# Fitting a nanobody to the helices of a CZB domain

How can a binder cover nonpolar patches on a protein while satisfying the charges around them? That is the problem on this helical face of a CZB domain-containing protein from Paracoccaceae, where arginine, lysine and glutamate lie beside small and hydrophobic residues. All structures and binding effects here are computed, and none has been tested experimentally.

Target sequence: MNETLHTALRQAIGAHFSWQLHLKSGIDTGKAPMPLDQASACDCCDFGKWLAAPEQKAALGESVQFRVIDRLHREFHLCAGRVVEQIALGDLEAAHRLLETEFKPQSEHLVAGLSKWLREAGRGEAA

Starting nanobody: QVQLVESGGGVVQAGGSLRLSCAASGSISEIDLMAWYRQAPGNVRRLVAAILSDGTVFNYEDSVRGRFTISRDNAENTVSLQMNSLKPEDTAIYYCNVKYLDESRERFEQSWGQGTQVTVSS

Backbone model:
């Protein structure tokens, strides 16, 4: 496995799984854990910046895994933004509903996809 | 298409145990994530726990900590939920869920089981 790719994927799994804890904390306190535009923008987090880098797009942009993850990551942030928006508006019951019924399942899609890519990259390089 | 067959639900007294099982079948080479959700009366369906194909476990509900254990058998494409020290508030319909990549569509798909009722009497 490319060490840079392996590191980026492992870090992304951890970082994006932990978002539910940040969102839950925001619901519990009634204070948005970050600005809405930062939550919904897929290029503000470390992994998003890594994905957007011209070197990654040149090296990986034609792979199915890259395209699938790029889409899931954007969808993840759009969903996170919806939760943050409801926290900021003070509708904490709606924020909780979105967290449980939309955000957590979307986070699972992204984590599953990242884990799959990590496994496939390891098999290709280890073999 | 992935079909899911759930089993193991039923009625049990508080303090008891149940083991839920869900077998996935169909024309799919790998199931990337298997999970259990539950829906209590009057509430939304909530994610309880999930497990990746490499055995990595995610636990989502604090209220089941130490009591519920998710596991999977990749050879049989089966996910299980061992539920110990059951409480009346664990009463819910429990749903199996799986996620997998459809490479031709470049999209992660999911499938749901029909749900199995767990009722814990006090």
């Amino acid at each position: 496995m490319n060490e840079t790719l392996h590191t980026a994927l492992r870090q992304a799994i951890g970082a994006h799984f932990s978002w539910q804890l940040h969102l839950k904390s925001g619901i519990d306190t009634g204070k948005a854990p970050m600005p809405l535009d930062q939550a919904s923008a897929c290029d503000c987090c470390d992994f998003g910046k890594w994905l957007a880098a011209p070197e990654q797009k040149a090296a990986l942009g034609e792979s199915v895994q890259f395209r699938v993850i790029d889409r899931l990551h954007r969808e993840f942030h759009l969903c996170a933004g919806r939760v943050v928006e409801q926290i900021a508006l003070g509708d904490l019951e709606a924020a909780h509903r979105l967290l449980e019924t939309e955000f957590k399942p979307q986070s699972e899609h992204l984590v599953a996809g990242l884990s799959k890519w990590l496994r496939e990259a390891g098999r290709g390089e280890a073999a | 298409q992935v079909q899911l067959v759930e089993s193991g639900g039923g009625v049990v007294q508080a303090g008891g145990s149940l083991r839920l099982s869900c077998a996935a079948s169909g024309s799919i080479s790998e199931i990337d994530l298997m999970a259990w959700y539950r829906q209590a009366p009057g509430n939304v369906r909530r994610l309880v726990a999930a497990i990746l194909s490499d055995g990595t476990v995610f636990n989502y509900e604090d209220s089941v900590r130490g009591r519920f254990t998710i596991s999977r058998d990749n050879a049989e494409n089966t996910v299980s939920l061992q539920m110990n020290s059951l409480k009346p508030e664990d009463t819910a319909i429990y749903y199996c869920n799986v996620k997998y990549l459809d490479e031709s569509r470049e999209r992660f798909e999911q499938s749901w089981g029909q749900g199995t009722q767990v009722t814990v009497s006090s």

Residues are numbered sequentially along each chain, without an antibody numbering scheme. Substitutions are always in the binder. Each candidate is built from and compared with the baseline, the best design up to that point.

## F108Y

What does adding a hydroxyl to this CDR3 ring do? Predicted affinity is higher, and F108Y enters the baseline. Like phenylalanine, tyrosine lies against the target's Val68, Leu72, His109, Ala112 and Gly113, a largely nonpolar patch suited to a ring. The unchanged contacts do not explain the gain.

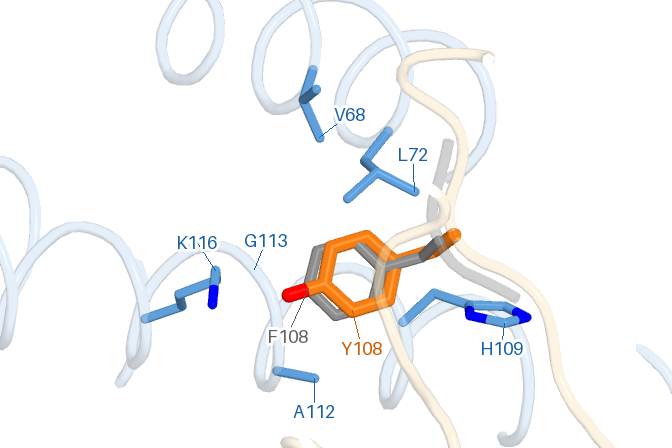
F108Y, with the old side chain gray, the new one orange, and target residues including Val68, Leu72 and His109 blue. These views use one predicted model apiece and draw its polar contacts as dashes; the text goes by what most predictions agree on, which may be fewer bonds.

## K99T

Can threonine replace lysine in CDR3? The candidate ranks far lower. Lys99 rests against the target's Pro105, Glu108 and His109 and forms a salt bridge with Glu108. Short, neutral threonine cannot supply that bridge, and the model finds no reliable binding position.

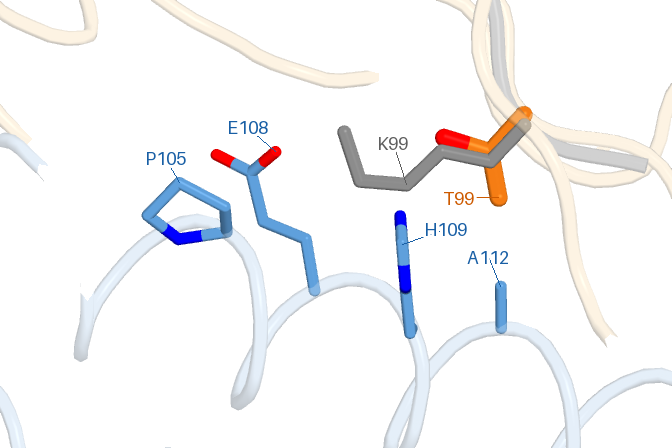
K99T beside target Pro105, Glu108 and His109.

## K99N

How does asparagine fare there? It is expected to make a much weaker binder. Asn99 only grazes the target's Glu108 and His109, and the salt bridge is gone. With this version of CDR3, lysine's reach and charge appear to matter.

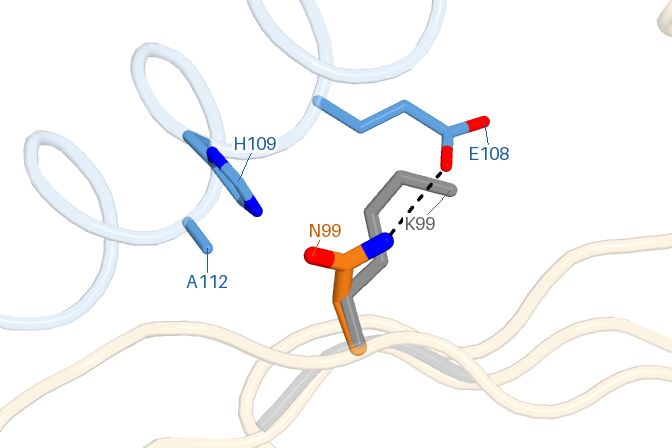
K99N near target Glu108 and His109, with the old binder overlaid on the new pose.

## Y108W

What follows from a larger ring at binder position 108? By the model, binding becomes far less likely. Tyrosine's fit against the target patch around Leu72 gives way to an uncertain pose, perhaps because tryptophan's double ring is too bulky.

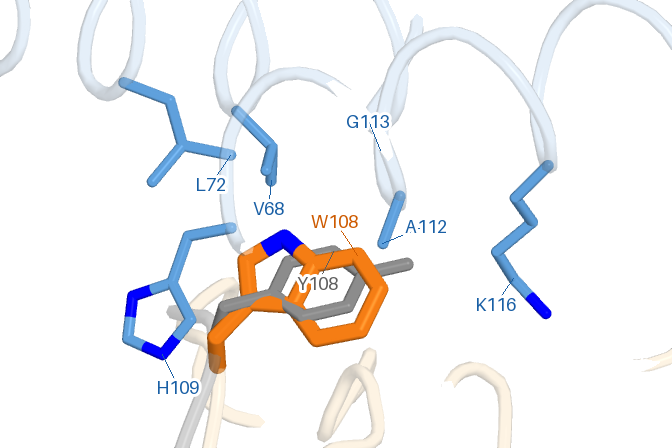
Y108W with target Val68, Leu72, His109 and Ala112.

## K99N, L101F and Y108I

How do these CDR3 substitutions behave together? The candidate ranks higher and becomes the baseline, carrying all three forward. Asn99 gives up lysine's contacts, including the salt bridge, and meets the target's Ala112. Phe101 lies against target Val64 and Lys116, where leucine touched Val68. Ile108 keeps target Leu72, His109 and Gly113 but releases Val68 and Ala112.

Elsewhere, binder Asp32, Tyr37 and Asn59 gain packing against target Ala112, Glu108 and Phe17, respectively. Binder Glu30 and Asp32 lose their bridges to Lys116, and Leu33 leaves Ala112. Since K99N alone ranks far lower, its effect evidently depends on its neighbors, and the gain belongs to the combination.

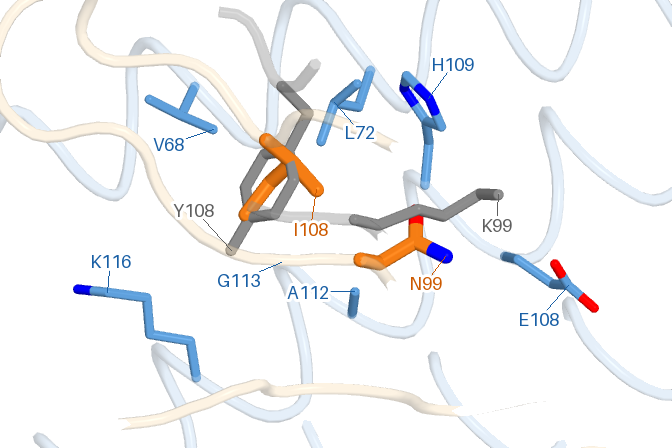
Y108I and K99N with target Leu72, Glu108, His109 and Ala112.

## F101Y, R107M and I108L

What comes of this set in CDR3? Predicted affinity is much lower. Tyr101 keeps the target's Lys116 but loses Val64. Met107 removes a positive charge near target Arg71, which it scarcely reaches. Leu108 trades target Gly113 for Ala112 and adds a backbone hydrogen bond to His109. Binder Asn59 also loses target Phe17 and Gln20. The lost contacts may outweigh the relief of repulsion, but no single substitution can be blamed.

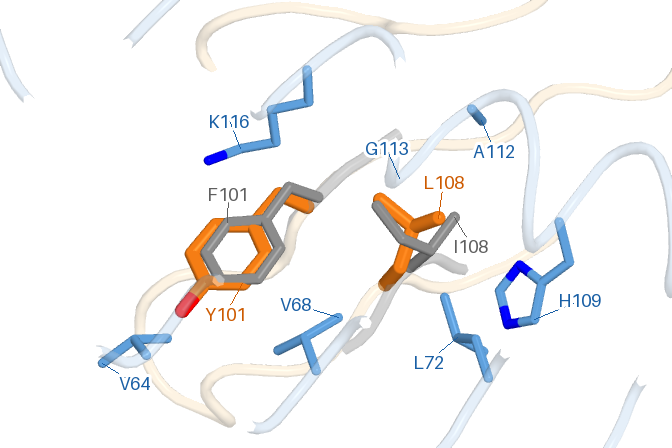
I108L and F101Y with target Val64, Leu72, His109 and Lys116.

## D54M

What happens when methionine replaces this CDR2 aspartate? A much weaker binder is expected. Asp54 has no consistent target contact, whereas Met54 meets target Arg10 in a different pose. The new hydrophobic side chain may encourage a competing, poorer arrangement.

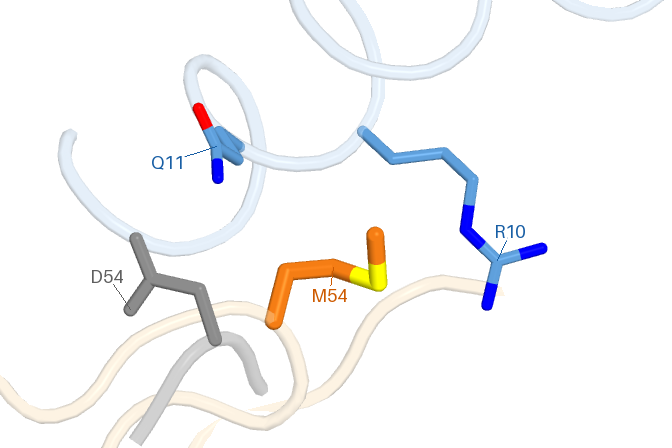
D54M near target Arg10 and Gln11, with the old binder overlaid on the new pose.

## L33S, N59K and N99Y

What is the effect of changing all three CDRs at once? The candidate ranks far lower. In the baseline, Leu33 touches target Glu108, Asn59 meets Phe17 and hydrogen-bonds to Gln20, and Asn99 touches Ala112. No dependable pose remains. Lost packing, added charge or extra bulk could each contribute.

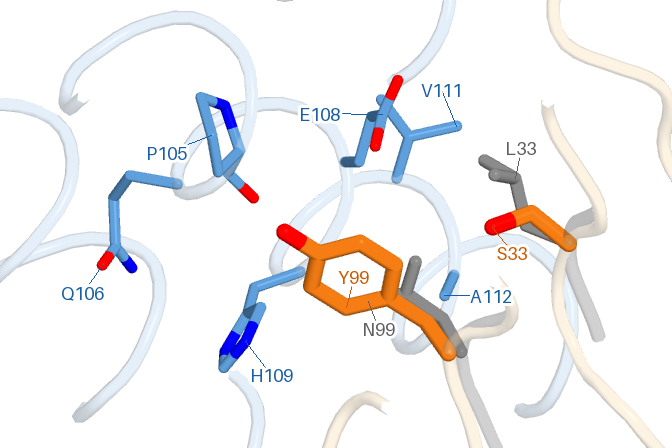
N99Y and L33S near target Glu108 and Ala112, with the variant overlaid on the earlier pose.

## I108F

What does restoring phenylalanine at binder position 108 do? Predicted affinity is lower. The ring keeps isoleucine's partners and adds target Val68, Ala112 and Lys116. Binder Leu52 gains target Val111, Phe101 gains Val68, and Asn99 hydrogen-bonds to His109, while Asn99 loses Ala112 and Tyr37 loses Pro105. Broader contact does not ensure a better fit, and isoleucine may simply sit more comfortably in this CDR3.

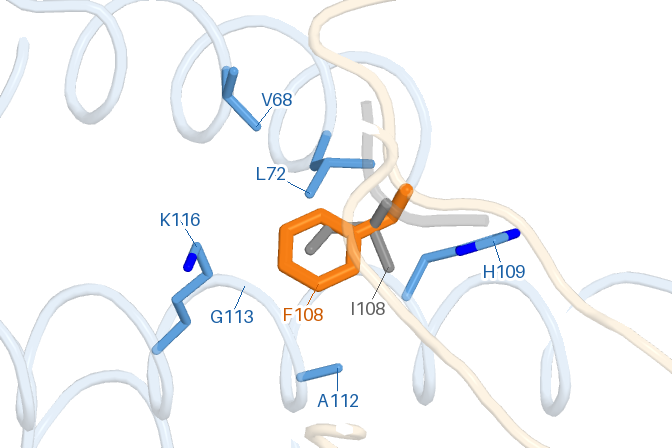
I108F with target Val68, Leu72, Ala112 and Lys116.

## G55L

How does leucine serve in place of this CDR2 glycine? The model makes binding much less likely. Neither residue consistently touches the target, yet the pose shifts. In the framework, Tyr37 loses target Pro105, and Val44 loses Arg97 and Thr101. Glycine may allow a loop shape that leucine strains.

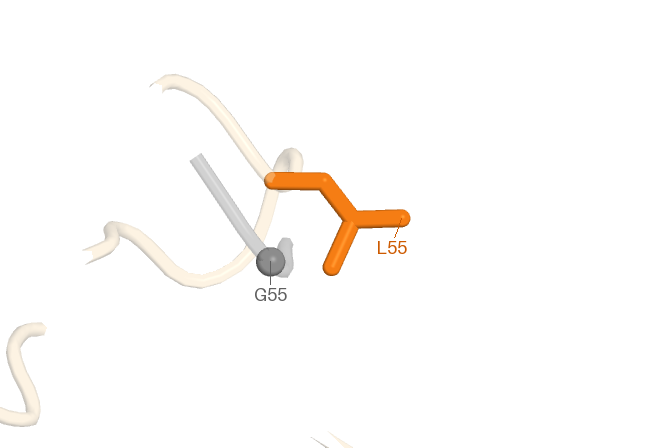
G55L, with no target residue close enough to be drawn.

## F58Y

What does a hydroxyl do on this CDR2 ring? The candidate is expected to bind much more weakly. Phe58 sits against the target's hydrophobic Phe17 and Val111. In a different pose, Tyr58 hydrogen-bonds to target Ser18 and touches His22. The original patch may be a poor home for a polar group.

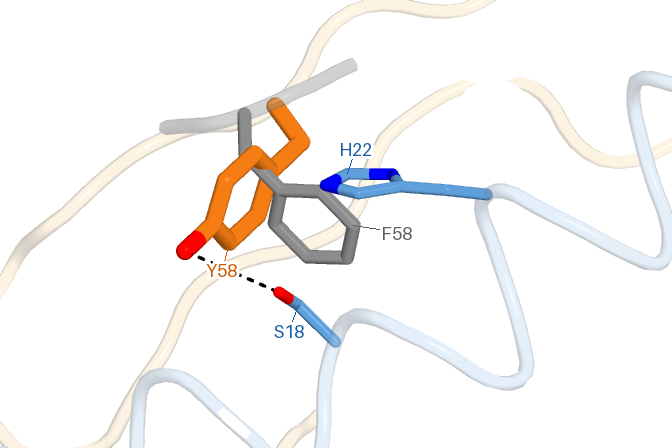
F58Y near target Ser18 and His22, with the old binder overlaid on the new pose.

## F101L

What if CDR3 position 101 returns to leucine? The design ranks far lower. Phe101 reaches target Val64 and Lys116, but leucine holds no lasting contact. As the pose shifts, binder Tyr37 loses target Pro105 and Glu108, and Val44 loses Arg97. Alongside Asn99 and Ile108, the ring seems needed to steady the interface.

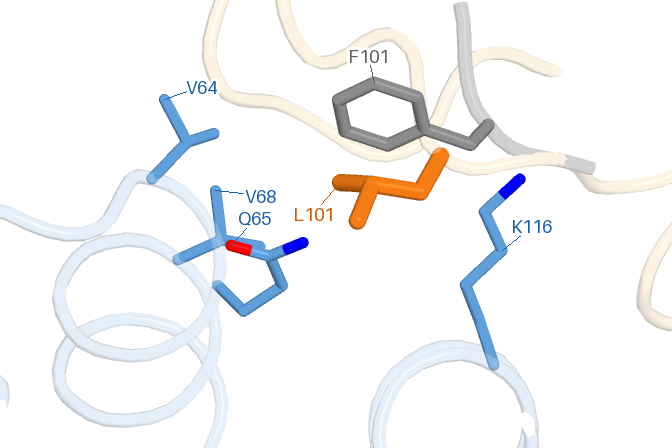
F101L with target Val64, Val68 and Lys116.

## E30P

Can proline stand in for this CDR1 glutamate? Predicted affinity is far lower. Glu30 forms a salt bridge with target Arg119, while Pro30 merely brushes target Arg10 in another pose. Both the missing charge and proline's backbone constraint could be responsible.

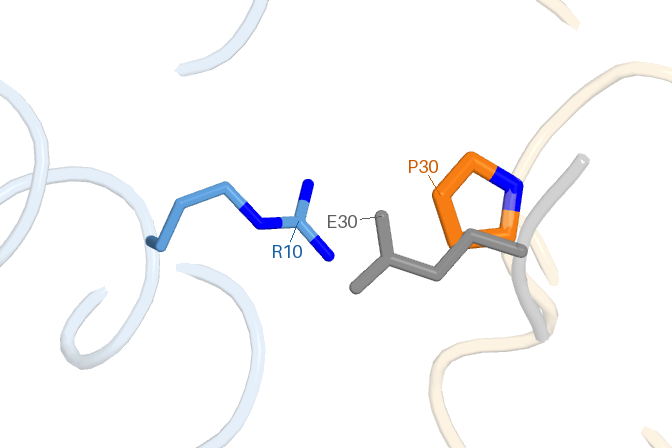
E30P near target Arg10, with the old binder overlaid on the new pose.

## D32W

How does tryptophan compare with aspartate in CDR1? Binding is much less likely, by the model. Asp32 fits against target Ala112 and Lys116 and pairs with Arg119. Tryptophan yields no trustworthy pose, plausibly because a large neutral ring suits neither the space nor the positive surroundings.

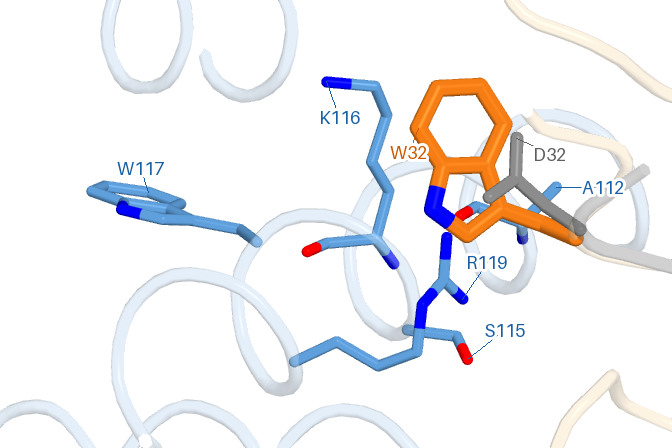
D32W near target Ala112, Lys116 and Arg119, with the variant overlaid on the earlier pose.

## D54Q, N99D and E106R

What does redistributing charge across CDR2 and CDR3 do? The candidate ranks far lower. Its pose is unresolved. In the baseline, Asp54 has no regular partner, Asn99 touches target Ala112, and Glu106 meets Val64 and forms a salt bridge with Arg67. Arg106 could repel target Arg67, and Asp99 could repel target Glu108, though their effects are not separated.

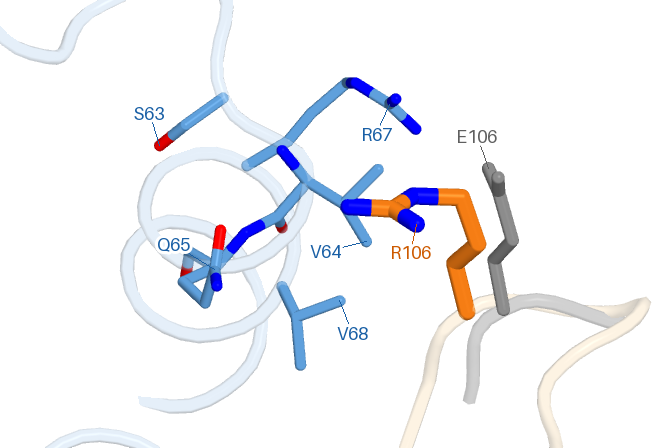
E106R near target Val64 and Arg67, with the variant overlaid on the earlier pose.

## F58I

How does a branched side chain do at CDR2 position 58? It gives a much weaker predicted binder. The pose changes, and Ile58 meets target Ser18 and Leu21 instead of Phe17 and Val111. Taken with F58Y, this suggests that the patch favors a side chain that is both aromatic and nonpolar.

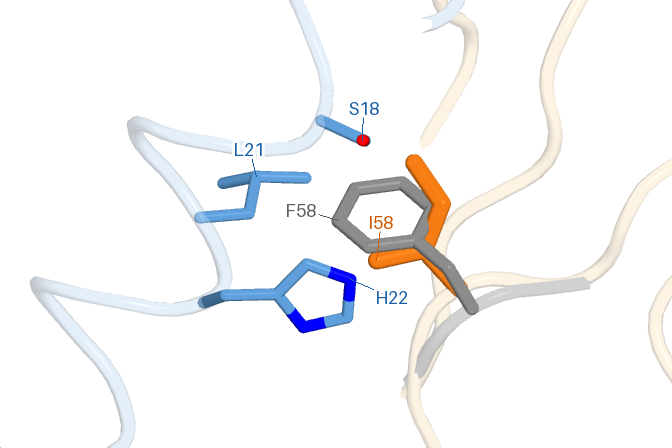
F58I near target Ser18 and Leu21, with the old binder overlaid on the new pose.

## I28V, L33I and N99L

What results from these aliphatic substitutions in CDR1 and CDR3? Predicted affinity is much lower. The binder docks differently, with position 28 still making no stable contact. Position 33 moves from target Glu108 to Phe17, and position 99 leaves Ala112 to skim Phe17 and Glu108. The contacts do not reveal which substitution drives the move.

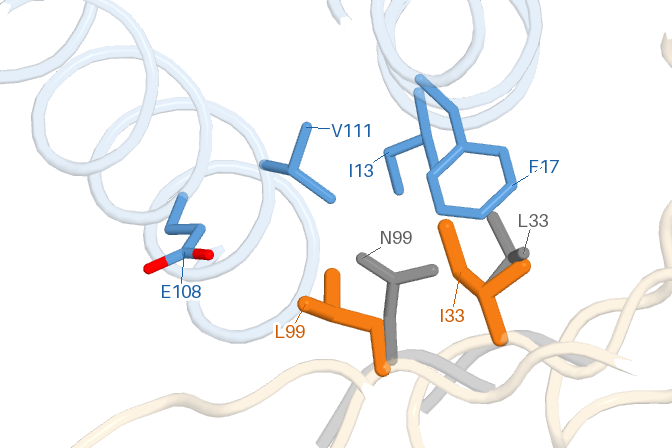
L33I and N99L near target Phe17 and Glu108, with the old binder overlaid on the new pose.

## What this target wants from a binder

The best design carries K99N, L101F and F108I relative to the start. It ranks far higher than the starting nanobody, and its interface is modeled with confidence.

Final sequence: QVQLVESGGGVVQAGGSLRLSCAASGSISEIDLMAWYRQAPGNVRRLVAAILSDGTVFNYEDSVRGRFTISRDNAENTVSLQMNSLKPEDTAIYYCNVNYFDESRERIEQSWGQGTQVTVSS

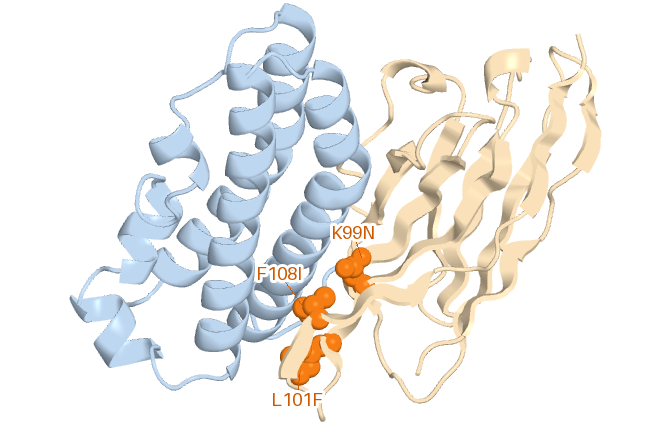
The final complex, with the target pale blue, the binder pale orange, and side chains that differ from the start as orange spheres.

The predictions favor a CDR3 whose side chains are chosen together: Phe101 against target Val64 and Lys116, branched Ile108 against Leu72, His109 and Gly113, and small Asn99 beside Ala112. In CDR2, they favor the plain ring of Phe58 on target Phe17 and Val111.

They also favor keeping acidic binder residues opposite the target's arginines: Glu30 and Asp32 at Arg119 and, on less direct evidence, Glu106 at Arg67. The framework contributes too, although no candidate varies it, with Tyr37 and Leu47 at target Glu108, Val44 at Arg97 and Thr101, and Arg46 at His96 and Glu100.

The predictions disfavor tryptophan at binder positions 32 and 108, proline at 30, and shortening Lys99 without accompanying CDR3 changes. They also argue against large hydrophobic replacements for binder Asp54 and Gly55, which can alter the pose even though neither original residue steadily touches the target.